Side-chain replacements in an antibody Fv against GroES

The binder covers a loop-rich surface of the bacterial co-chaperonin GroES, where lysines and acidic side chains surround an exposed phenylalanine, along with parts of the neighboring strands. Every structure and binding effect described here is computed, and none has been measured.

Target sequence: MVKIQPINNYVLIKLSKEAEEKTPAGIVIPDTAREKPKEGEVAGLAAGATDEIAVGDKVIYKDFSGTQITFEGEEYLLIPAGDILAKYAEVDSI

Starting Fv: VH: QVQLQESGPGLVKPSQTLSLTCSFSGFSPDDTNLDFGWIRQPSGKGLEWLAYISWDDNKKYNPSLKSRLTISKDTSKNQVSLKITSVTAADTAVYFCARVLDGAFAYWGQGTLVTVSS VL: DIQMTQSTSSLSASVGDRVTITCRASQRITNELAWYQQKPGKAVKLLIYYARRLYSGVPSRFSGSGSGTDYTLTISSLQQEDFATYFCQQTLIAPLTFGQGTKLEIK

A model of the two together, with the target as the first chain:
Amino acid sequence: MVKIQPINNYVLIKLSKEAEEKTPAGIVIPDTAREKPKEGEVAGLAAGATDEIAVGDKVIYKDFSGTQITFEGEEYLLIPAGDILAKYAEVDSI
Amino acid sequence: QVQLQESGPGLVKPSQTLSLTCSFSGFSPDDTNLDFGWIRQPSGKGLEWLAYISWDDNKKYNPSLKSRLTISKDTSKNQVSLKITSVTAADTAVYFCARVLDGAFAYWGQGTLVTVSS
Amino acid sequence: DIQMTQSTSSLSASVGDRVTITCRASQRITNELAWYQQKPGKAVKLLIYYARRLYSGVPSRFSGSGSGTDYTLTISSLQQEDFATYFCQQTLIAPLTFGQGTKLEIK
């Protein structure tokens, strides 16, 4: 079995499949007219790329950055760690 | 209101460098991400993306023009510039600058025609 | 590089018609797709971003749909001012490639 292992300060970002958002009855709800930042889930990290994010984190990255990879039917971006702008923090107590 | 205006030389001889300037105005002082791109359109043809520059000076270029492109931004003068070296007749086009918002080119200038001819 | 194909270069239609313009990406682009309107002598206008999001000030008769590699711009009831050339663009990764354009003409 083969996986994608980033090297050279790269981060692998799994892109969400942006299926139409639906109610339980299958009614399509259009996205709002709000800003949508470029987002994805960290699927891999080069050794030593950064200690601020981990596999599983949802991150925001710079527009138009990275190289797209299709692997086993899923879409990924391979992005330099320096192009990661933020992560969503876990909120389990407010 | 956001406004963008391109200016360029009109006519450039082959092998010379084409220099374009985009002046921008109408942005809120609260805008922290002034991101821009350049697009061109040869007469009667489609749109071709050339370059992008982010607020933090991250730059992307169309690889089909290889290293001929240089984009820069001078926020103190409200300007974005593009240079194209070693021009040929294939570089004859209308050149547009545009502001990037929401991952797309939201506001475009009117365009400026550049003709490359001996 | 991601190639964007608009297989129809020209369409003829009448005021009041429902018009559909299609765009295909050479690989999946996860809804990172924009639609633009171009008229001679006017600035290009952004209509739709992220495949389905209507840009501010764009009439509600415009809508976007699709996913993966296949995307569609729909004009639900064509108006006189909608006769223009329409371009799709992938916005996922550089180079930010455009489709060839679809010219919408009066029948």
């Amino acid at each position: 079995m083969v996986k994608i292992q980033p090297i050279n300060n790269y981060v692998l970002i799994k892109l969400s499949k942006e299926a139409e958002e639906k109610t339980p009855a299958g009614i399509v709800i259009p996205d709002t007219a709000r800003e949508k930042p470029k987002e994805g889930e960290v699927a891999g990290l080069a050794a030593g790329a950064t200690d601020e994010i981990a596999v599983g984190d949802k991150v925001i990255y710079k527009d138009f950055s990275g190289t797209q990879i299709t692997f086993e039917g899923e879409e990924y971006l391979l992005i330099p760690a320096g192009d990661i702008l933020a992560k969503y923090a876990e909120v389990d107590s407010i | 209101q956001v406004q963008l205006q391109e200016s360029g030389p009109g006519l450039v001889k082959p092998s010379q460098t084409l220099s374009l300037t985009c002046s921008f105005s109408g942005f809120s002082p609260d805008d922290t991400n002034l991101d821009f791109g350049w697009i061109r359109q040869p007469s009667g043809k489609g749109l071709e993306w050339l370059a992008y520059i982010s607020w933090d000076d991250n730059k992307k270029y169309n690889p089909s023009l290889k290293s001929r492109l240089t984009i820069s931004k001078d926020t103190s003068k409200n300007q974005v510039s593009l240079k194209i070296t070693s021009v040929t007749a294939a570089d004859t086009a209308v050149y547009f600058c545009a502001r990037v918002l929401d991952g797309a080119f939201a506001y475009w200038g009117q365009g400026t025609l550049v003709t490359v001819s001996s | 590089d991601i190639q964007m194909t608009q297989s129809t270069s020209s369409l003829s239609a009448s005021v009041g018609d429902r018009v559909t313009i299609t765009c295909r990406a050479s690989q999946r682009i996860t809804n990172e797709l924009a639609w633009y309107q171009q008229k001679p002598g006017k600035a290009v206008k952004l209509l739709i971003y992220y495949a389905r999001r209507l840009y501010s000030g764009v009439p509600s008769r415009f809508s976007g749909s699709g996913s993966g590699t296949d995307y569609t711009l729909t004009i639900s009831s064509l108006q006189q001012e909608d006769f223009a050339t329409y371009f799709c663009q992938q916005t996922l990764i550089a180079p930010l490639t455009f489709g060839q354009g679809t010219k919408l003409e009066i029948k």

Binder residues are marked HC (heavy chain) or LC (light chain), and unmarked residues belong to the target. Numbering is sequential along each chain and follows no antibody scheme. Each step is made on the best design so far, called the reference, and compared with it.

1. In HC Ser54Asp + LC Arg53Tyr, the original serine, in CDR-H2, has no steady contact. The arginine, in CDR-L2, forms a salt bridge with target Asp31 but lies against the like-charged Lys36. In what direction, if any, would the pair move binding? Prediction: Upward. HC Asp54 forms a salt bridge with Lys62, and LC Tyr53 rests against Arg34. Added attraction and relief from repulsion may both help, though this step cannot separate them. The variant becomes the reference.

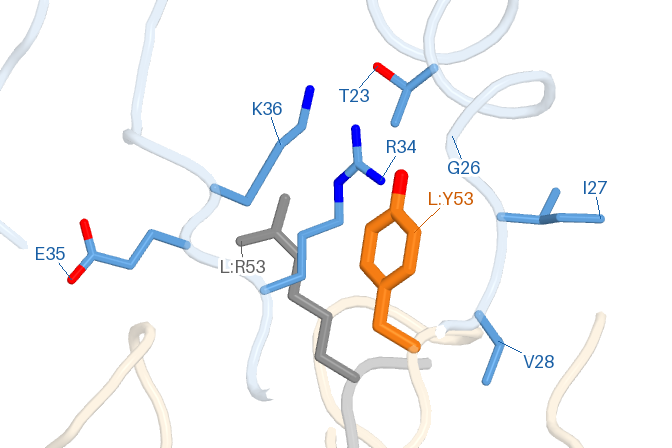
LC Arg53Tyr near target Arg34, Glu35 and Lys36, with the old side chain gray, the new one orange and target residues blue. Only one of the repeated predictions is pictured each time, with dashes for its possible hydrogen bonds; only those that persist from model to model count as bonds in the text.

2. LC Tyr50 in CDR-L2 lies against target Lys36, and LC Leu96 in CDR-L3 against Phe64. Does LC Tyr50Gln + LC Leu96Tyr give the target a stronger partner than the reference? Prediction: No, a far weaker one. The variant cannot be placed reliably on the target. Losing the ring beside Lys36 or crowding Phe64 could be responsible, and neither replacement is kept.

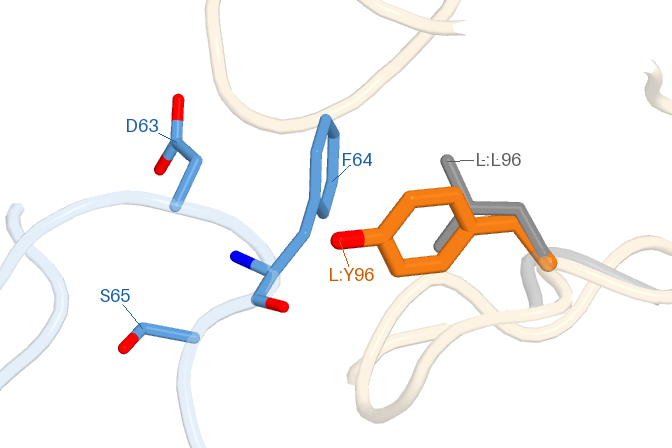
LC Leu96Tyr beside target Asp63, Phe64 and Ser65.

3. HC Asp102 in CDR-H3 touches target Glu35, although both are negative. How does binding shift, if at all, with HC Asp102Trp? Prediction: It shifts downward. Tryptophan still touches Glu35 and removes the charge conflict, so the contacts do not explain the loss. The aspartate stays.

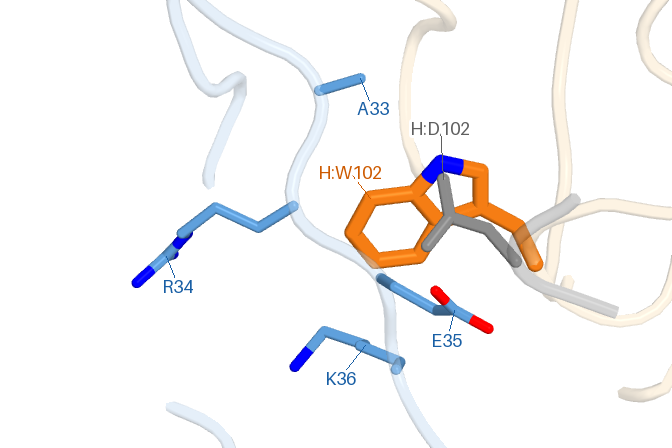
HC Asp102Trp beside the target loop from Ala33 to Lys36.

4. HC Asp54 holds a salt bridge with target Lys62. True or false: relative to the reference, HC Asp54Glu would favor binding. Prediction: False; it would disfavor binding. Glutamate keeps the bridge and presses against Lys62, but HC Lys60 loses contact with Phe64. The longer side chain may nudge CDR-H2 out of position, and aspartate is retained.

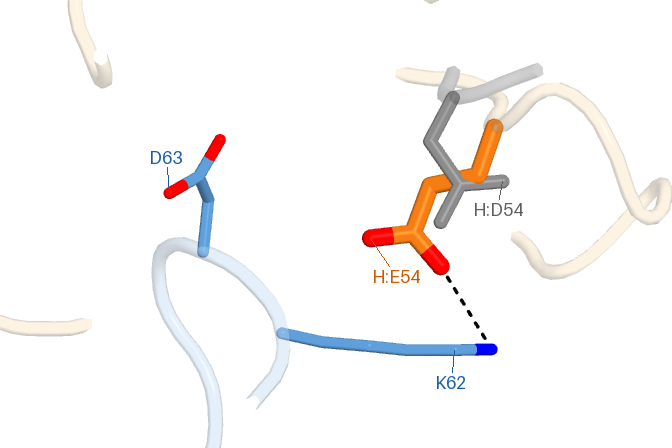
HC Asp54Glu with target Lys62 and Asp63.

5. HC Asn58, also in CDR-H2, only grazes target Lys62. Does HC Asn58Asp weaken or strengthen the binder's grip? Prediction: It strengthens it. The new aspartate sits near the like-charged Asp83, which does not account for a gain. A plausible reason is that extra negative charge around Lys62 outweighs that repulsion. The replacement joins the reference.

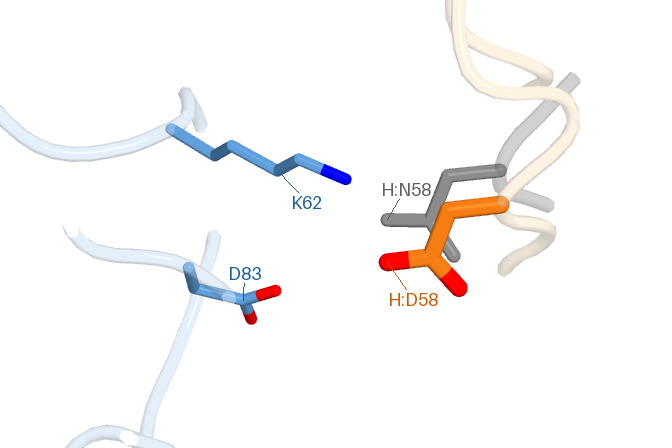
HC Asn58Asp with target Lys62 and Asp83.

6. The ring of HC Tyr52 in CDR-H2 packs against target Phe64. Which way, if either, would HC Tyr52Val move binding? Prediction: Sharply downward. Valine still reaches Phe64, but a small branched side chain probably covers it much less fully than an aromatic ring does. The reference is unchanged.

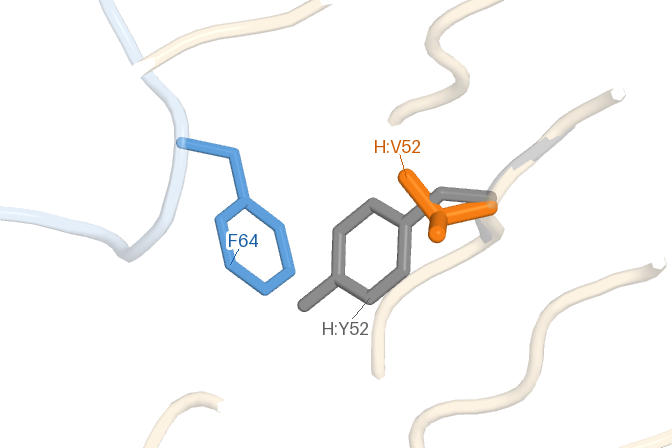
HC Tyr52Val beside target Phe64.

7. LC Thr30 in CDR-L1 touches target Leu15 and Glu75, while LC Tyr53 lies along Arg34 and Lys36. Does LC Thr30Asn + LC Tyr53Arg make a stronger partner? Prediction: No, a roughly equivalent one. The asparagine keeps Leu15, loses Glu75 and hydrogen-bonds to the backbone of Ser16. The arginine forms a salt bridge with Glu21, bonds to the Arg34 backbone and touches Lys36, but brings its positive charge close to Arg34. Gains and costs may cancel, and neither replacement is carried forward.

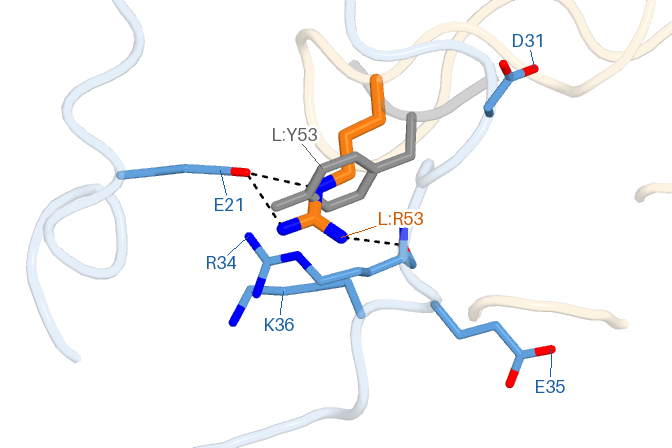
LC Tyr53Arg among target Glu21, Asp31, Arg34 and Lys36.

8. HC Tyr52 rests on target Phe64, whereas LC Ser56 in CDR-L2 makes no lasting contact. True or false: HC Tyr52Asp + LC Ser56Asn would favor binding. Prediction: False; it would strongly disfavor it. No dependable bound arrangement emerges, and the pair is dropped. Given step 6, loss of the ring beside Phe64 is the likelier cause, although the two replacements are not separated here.

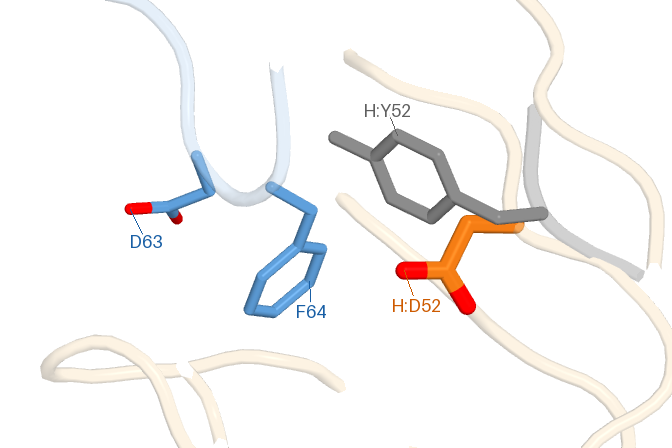
HC Tyr52Asp with target Asp63 and Phe64.

9. LC Arg28 in CDR-L1 lies against target Glu75 in a salt bridge, and its backbone hydrogen-bonds to Gln68. Does LC Arg28Lys loosen or tighten the grip? Prediction: It tightens it. Lysine keeps the backbone bond and the packing against Glu75, but the salt bridge disappears, so the contacts leave the gain unexplained. This variant is the new reference.

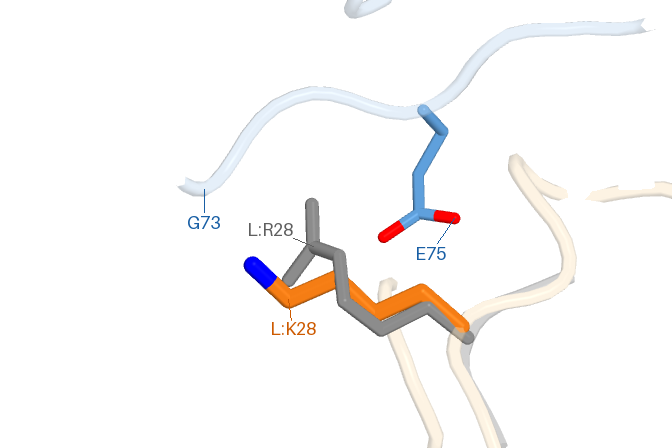
LC Arg28Lys near target Gly73 and Glu75.

10. HC Leu101 in CDR-H3 has no consistent contact with the target. In what direction, if any, would HC Leu101Glu move binding? Prediction: Steeply downward. The variant has no trustworthy placement, and no direct contact of the leucine explains why. It may support the shape of its loop in a way that a charged side chain cannot. Leucine stays.

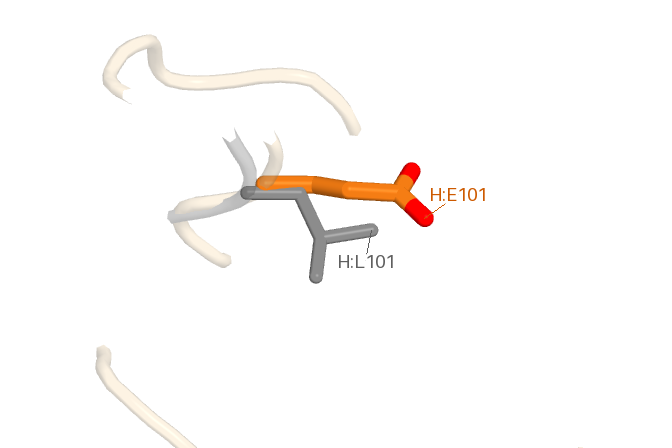
HC Leu101Glu, with no target residue near enough to be drawn.

11. LC Tyr50 hydrogen-bonds to target Glu18 and leans on Lys36. Does LC Tyr50Ile offer the target a stronger partner? Prediction: No, a much weaker one. The binder shifts, isoleucine meets Pro80 instead, and LC Tyr49 and LC Tyr53 both lose their hold on Arg34. The tyrosine's ring and hydroxyl appear to position CDR-L2, which also fits step 2. The reference stands.

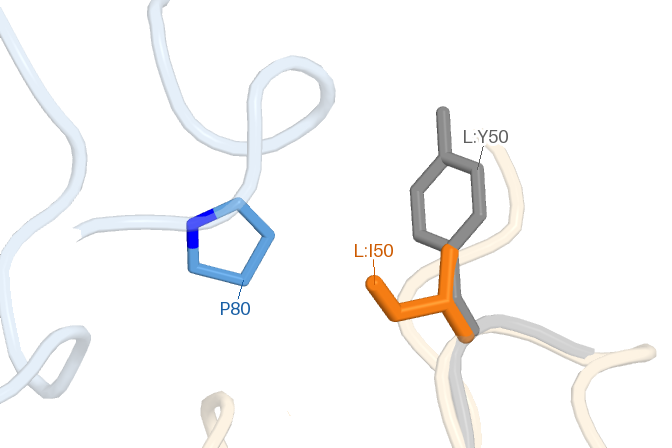
LC Tyr50Ile with target Pro80.

12. HC Gly103 in CDR-H3 lightly brushes target Lys38, Asp63 and Phe64. How does binding shift, if at all, with HC Gly103Leu? Prediction: It shifts far downward. Leucine packs against those same residues, LC Ala94 gains a backbone-to-backbone hydrogen bond with Phe64, and HC Asp102 is no longer close to Glu35. However, LC Glu32 stops packing against Lys38, and LC Tyr53 leaves Arg34. The added bulk probably disturbs the seating of the light chain, and glycine is kept.

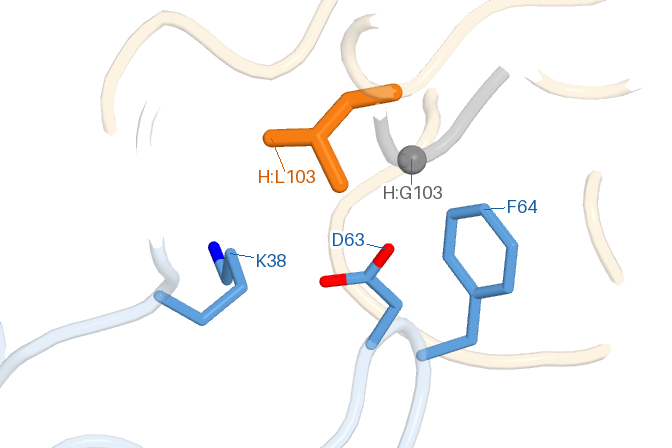
HC Gly103Leu among target Lys38, Asp63 and Phe64.

13. HC Trp55 in CDR-H2 makes only glancing contact with target Lys62 and Leu85. True or false: HC Trp55Phe would favor binding. Prediction: False; binding would be essentially unaffected. Phenylalanine settles against Leu85, and HC Asp56 gains packing with Lys62. Either ring seems adequate here, and the reference keeps tryptophan.

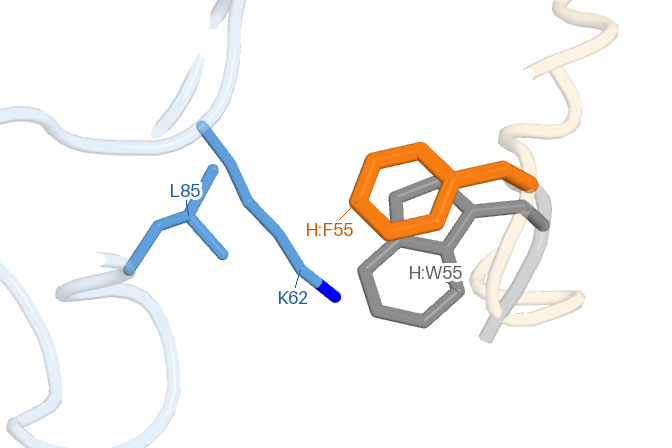
HC Trp55Phe near target Lys62 and Leu85.

14. HC Lys60 in CDR-H2 lies against target Phe64. Does HC Lys60His weaken or strengthen the grip? Prediction: It weakens it greatly. Histidine finds no steady partner, and across the interface LC Tyr49 and LC Tyr53 lose their contacts with Arg34. Lysine's long, flexible hydrocarbon stem probably reaches the phenyl ring where the shorter histidine cannot. Lysine remains.

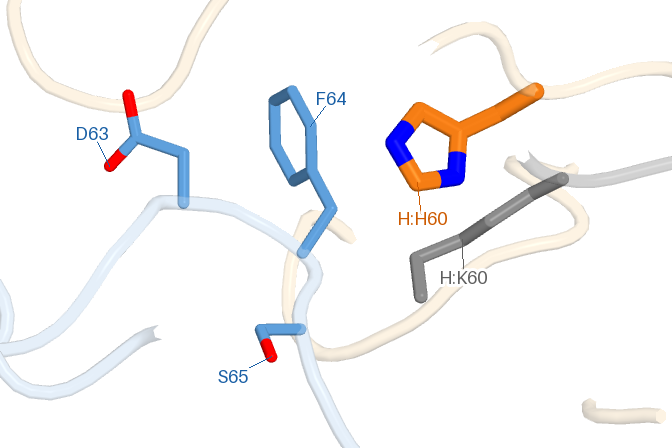
HC Lys60His with target Asp63, Phe64 and Ser65.

15. LC Tyr53 now touches target Asp31, Arg34 and Lys36. Which way, if either, would LC Tyr53Arg alone move binding? Prediction: Far downward. The binder's position becomes uncertain, and tyrosine is retained. A neutral ring plausibly suits this positive stretch better than another positive charge. Arginine is tolerated in step 7, but that variant also has LC Asn30 and LC Arg28, so the cost seems to depend on the rest of the design.

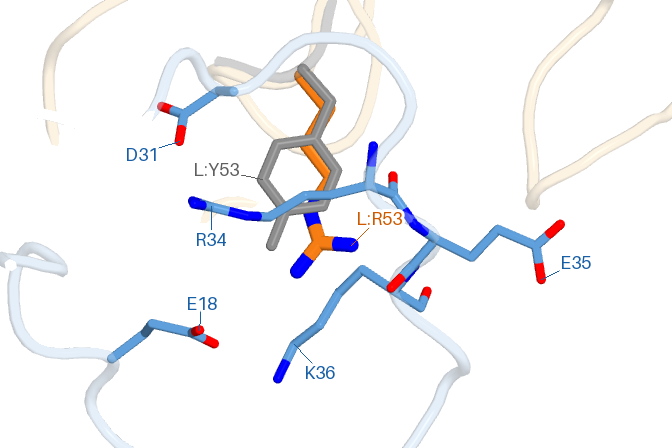
LC Tyr53Arg near target Glu18, Asp31, Arg34 and Lys36.

16. LC Arg52 in CDR-L2 meets target Asp31 through packing and a salt bridge. Does LC Arg52Lys give the target a stronger partner? Prediction: No, a comparable one. Lysine makes no persistent contact, while HC Trp55 gains packing with Lys62 and Leu85. Either the bridge contributes little or the new packing offsets its loss. The reference does not change.

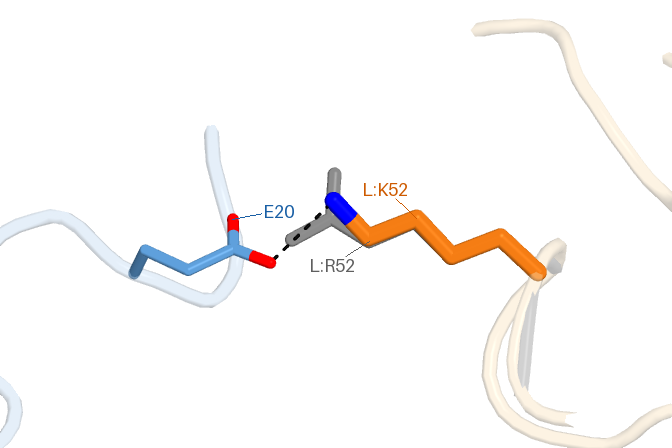
LC Arg52Lys with target Glu20.

17. LC Leu92 in CDR-L3 sits against Gln68 on a target strand. How does binding shift, if at all, with LC Leu92Met? Prediction: It drops sharply. No reliable complex is obtained, so there are no new contacts to explain the drop. Leucine's branched shape may fit this spot better than the more flexible methionine, and leucine is kept.

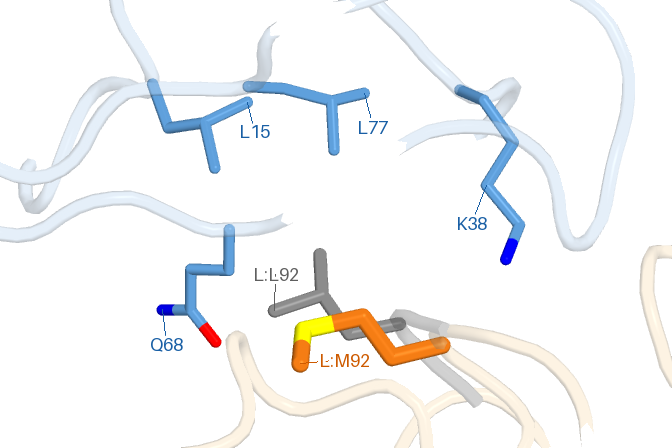
LC Leu92Met among target Leu15, Lys38, Gln68 and Leu77.

The best design overall is the reference set in step 9, carrying HC Ser54Asp + HC Asn58Asp + LC Arg28Lys + LC Arg53Tyr. It is predicted to bind far better than the start, with moderate confidence in the modelled interface.

Final Fv: VH: QVQLQESGPGLVKPSQTLSLTCSFSGFSPDDTNLDFGWIRQPSGKGLEWLAYIDWDDDKKYNPSLKSRLTISKDTSKNQVSLKITSVTAADTAVYFCARVLDGAFAYWGQGTLVTVSS VL: DIQMTQSTSSLSASVGDRVTITCRASQKITNELAWYQQKPGKAVKLLIYYARYLYSGVPSRFSGSGSGTDYTLTISSLQQEDFATYFCQQTLIAPLTFGQGTKLEIK

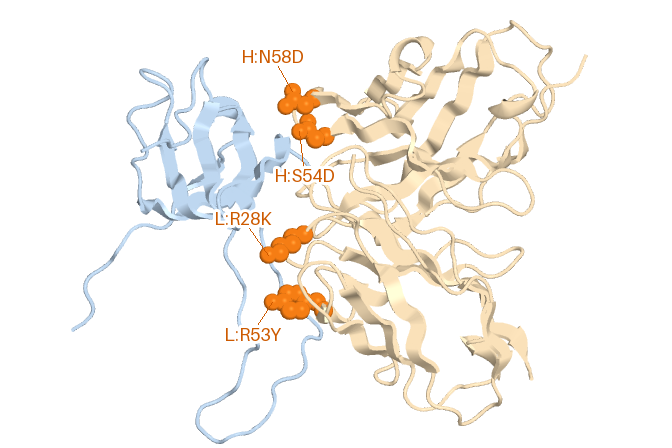
The whole final complex, with the target pale blue, the binder pale orange and the side chains that differ from the start as orange spheres.

The predictions favor a binder that encloses target Phe64 with an aromatic ring at HC 52 and a long side chain at HC 60, alongside HC Val100 and LC Leu96. They also favor short acidic side chains around Lys62, which pairs with HC Asp54, HC Asp56 and HC Asp58 in the final model. Along Arg34 and Lys36, the preference is for tyrosines at LC 50 and LC 53. Near Gln68 and Glu75, it is for lysine at LC 28 and leucine at LC 92.

Conservative replacements at HC 55 and LC 52 look tolerable. The predictions argue against bulk at HC 102 or HC 103, negative charge at HC 101, a longer acid at HC 54, and removal of the rings at HC 52 or LC 50. A replacement that adds local contacts can still lower predicted binding, so each is best judged by how the whole interface sits.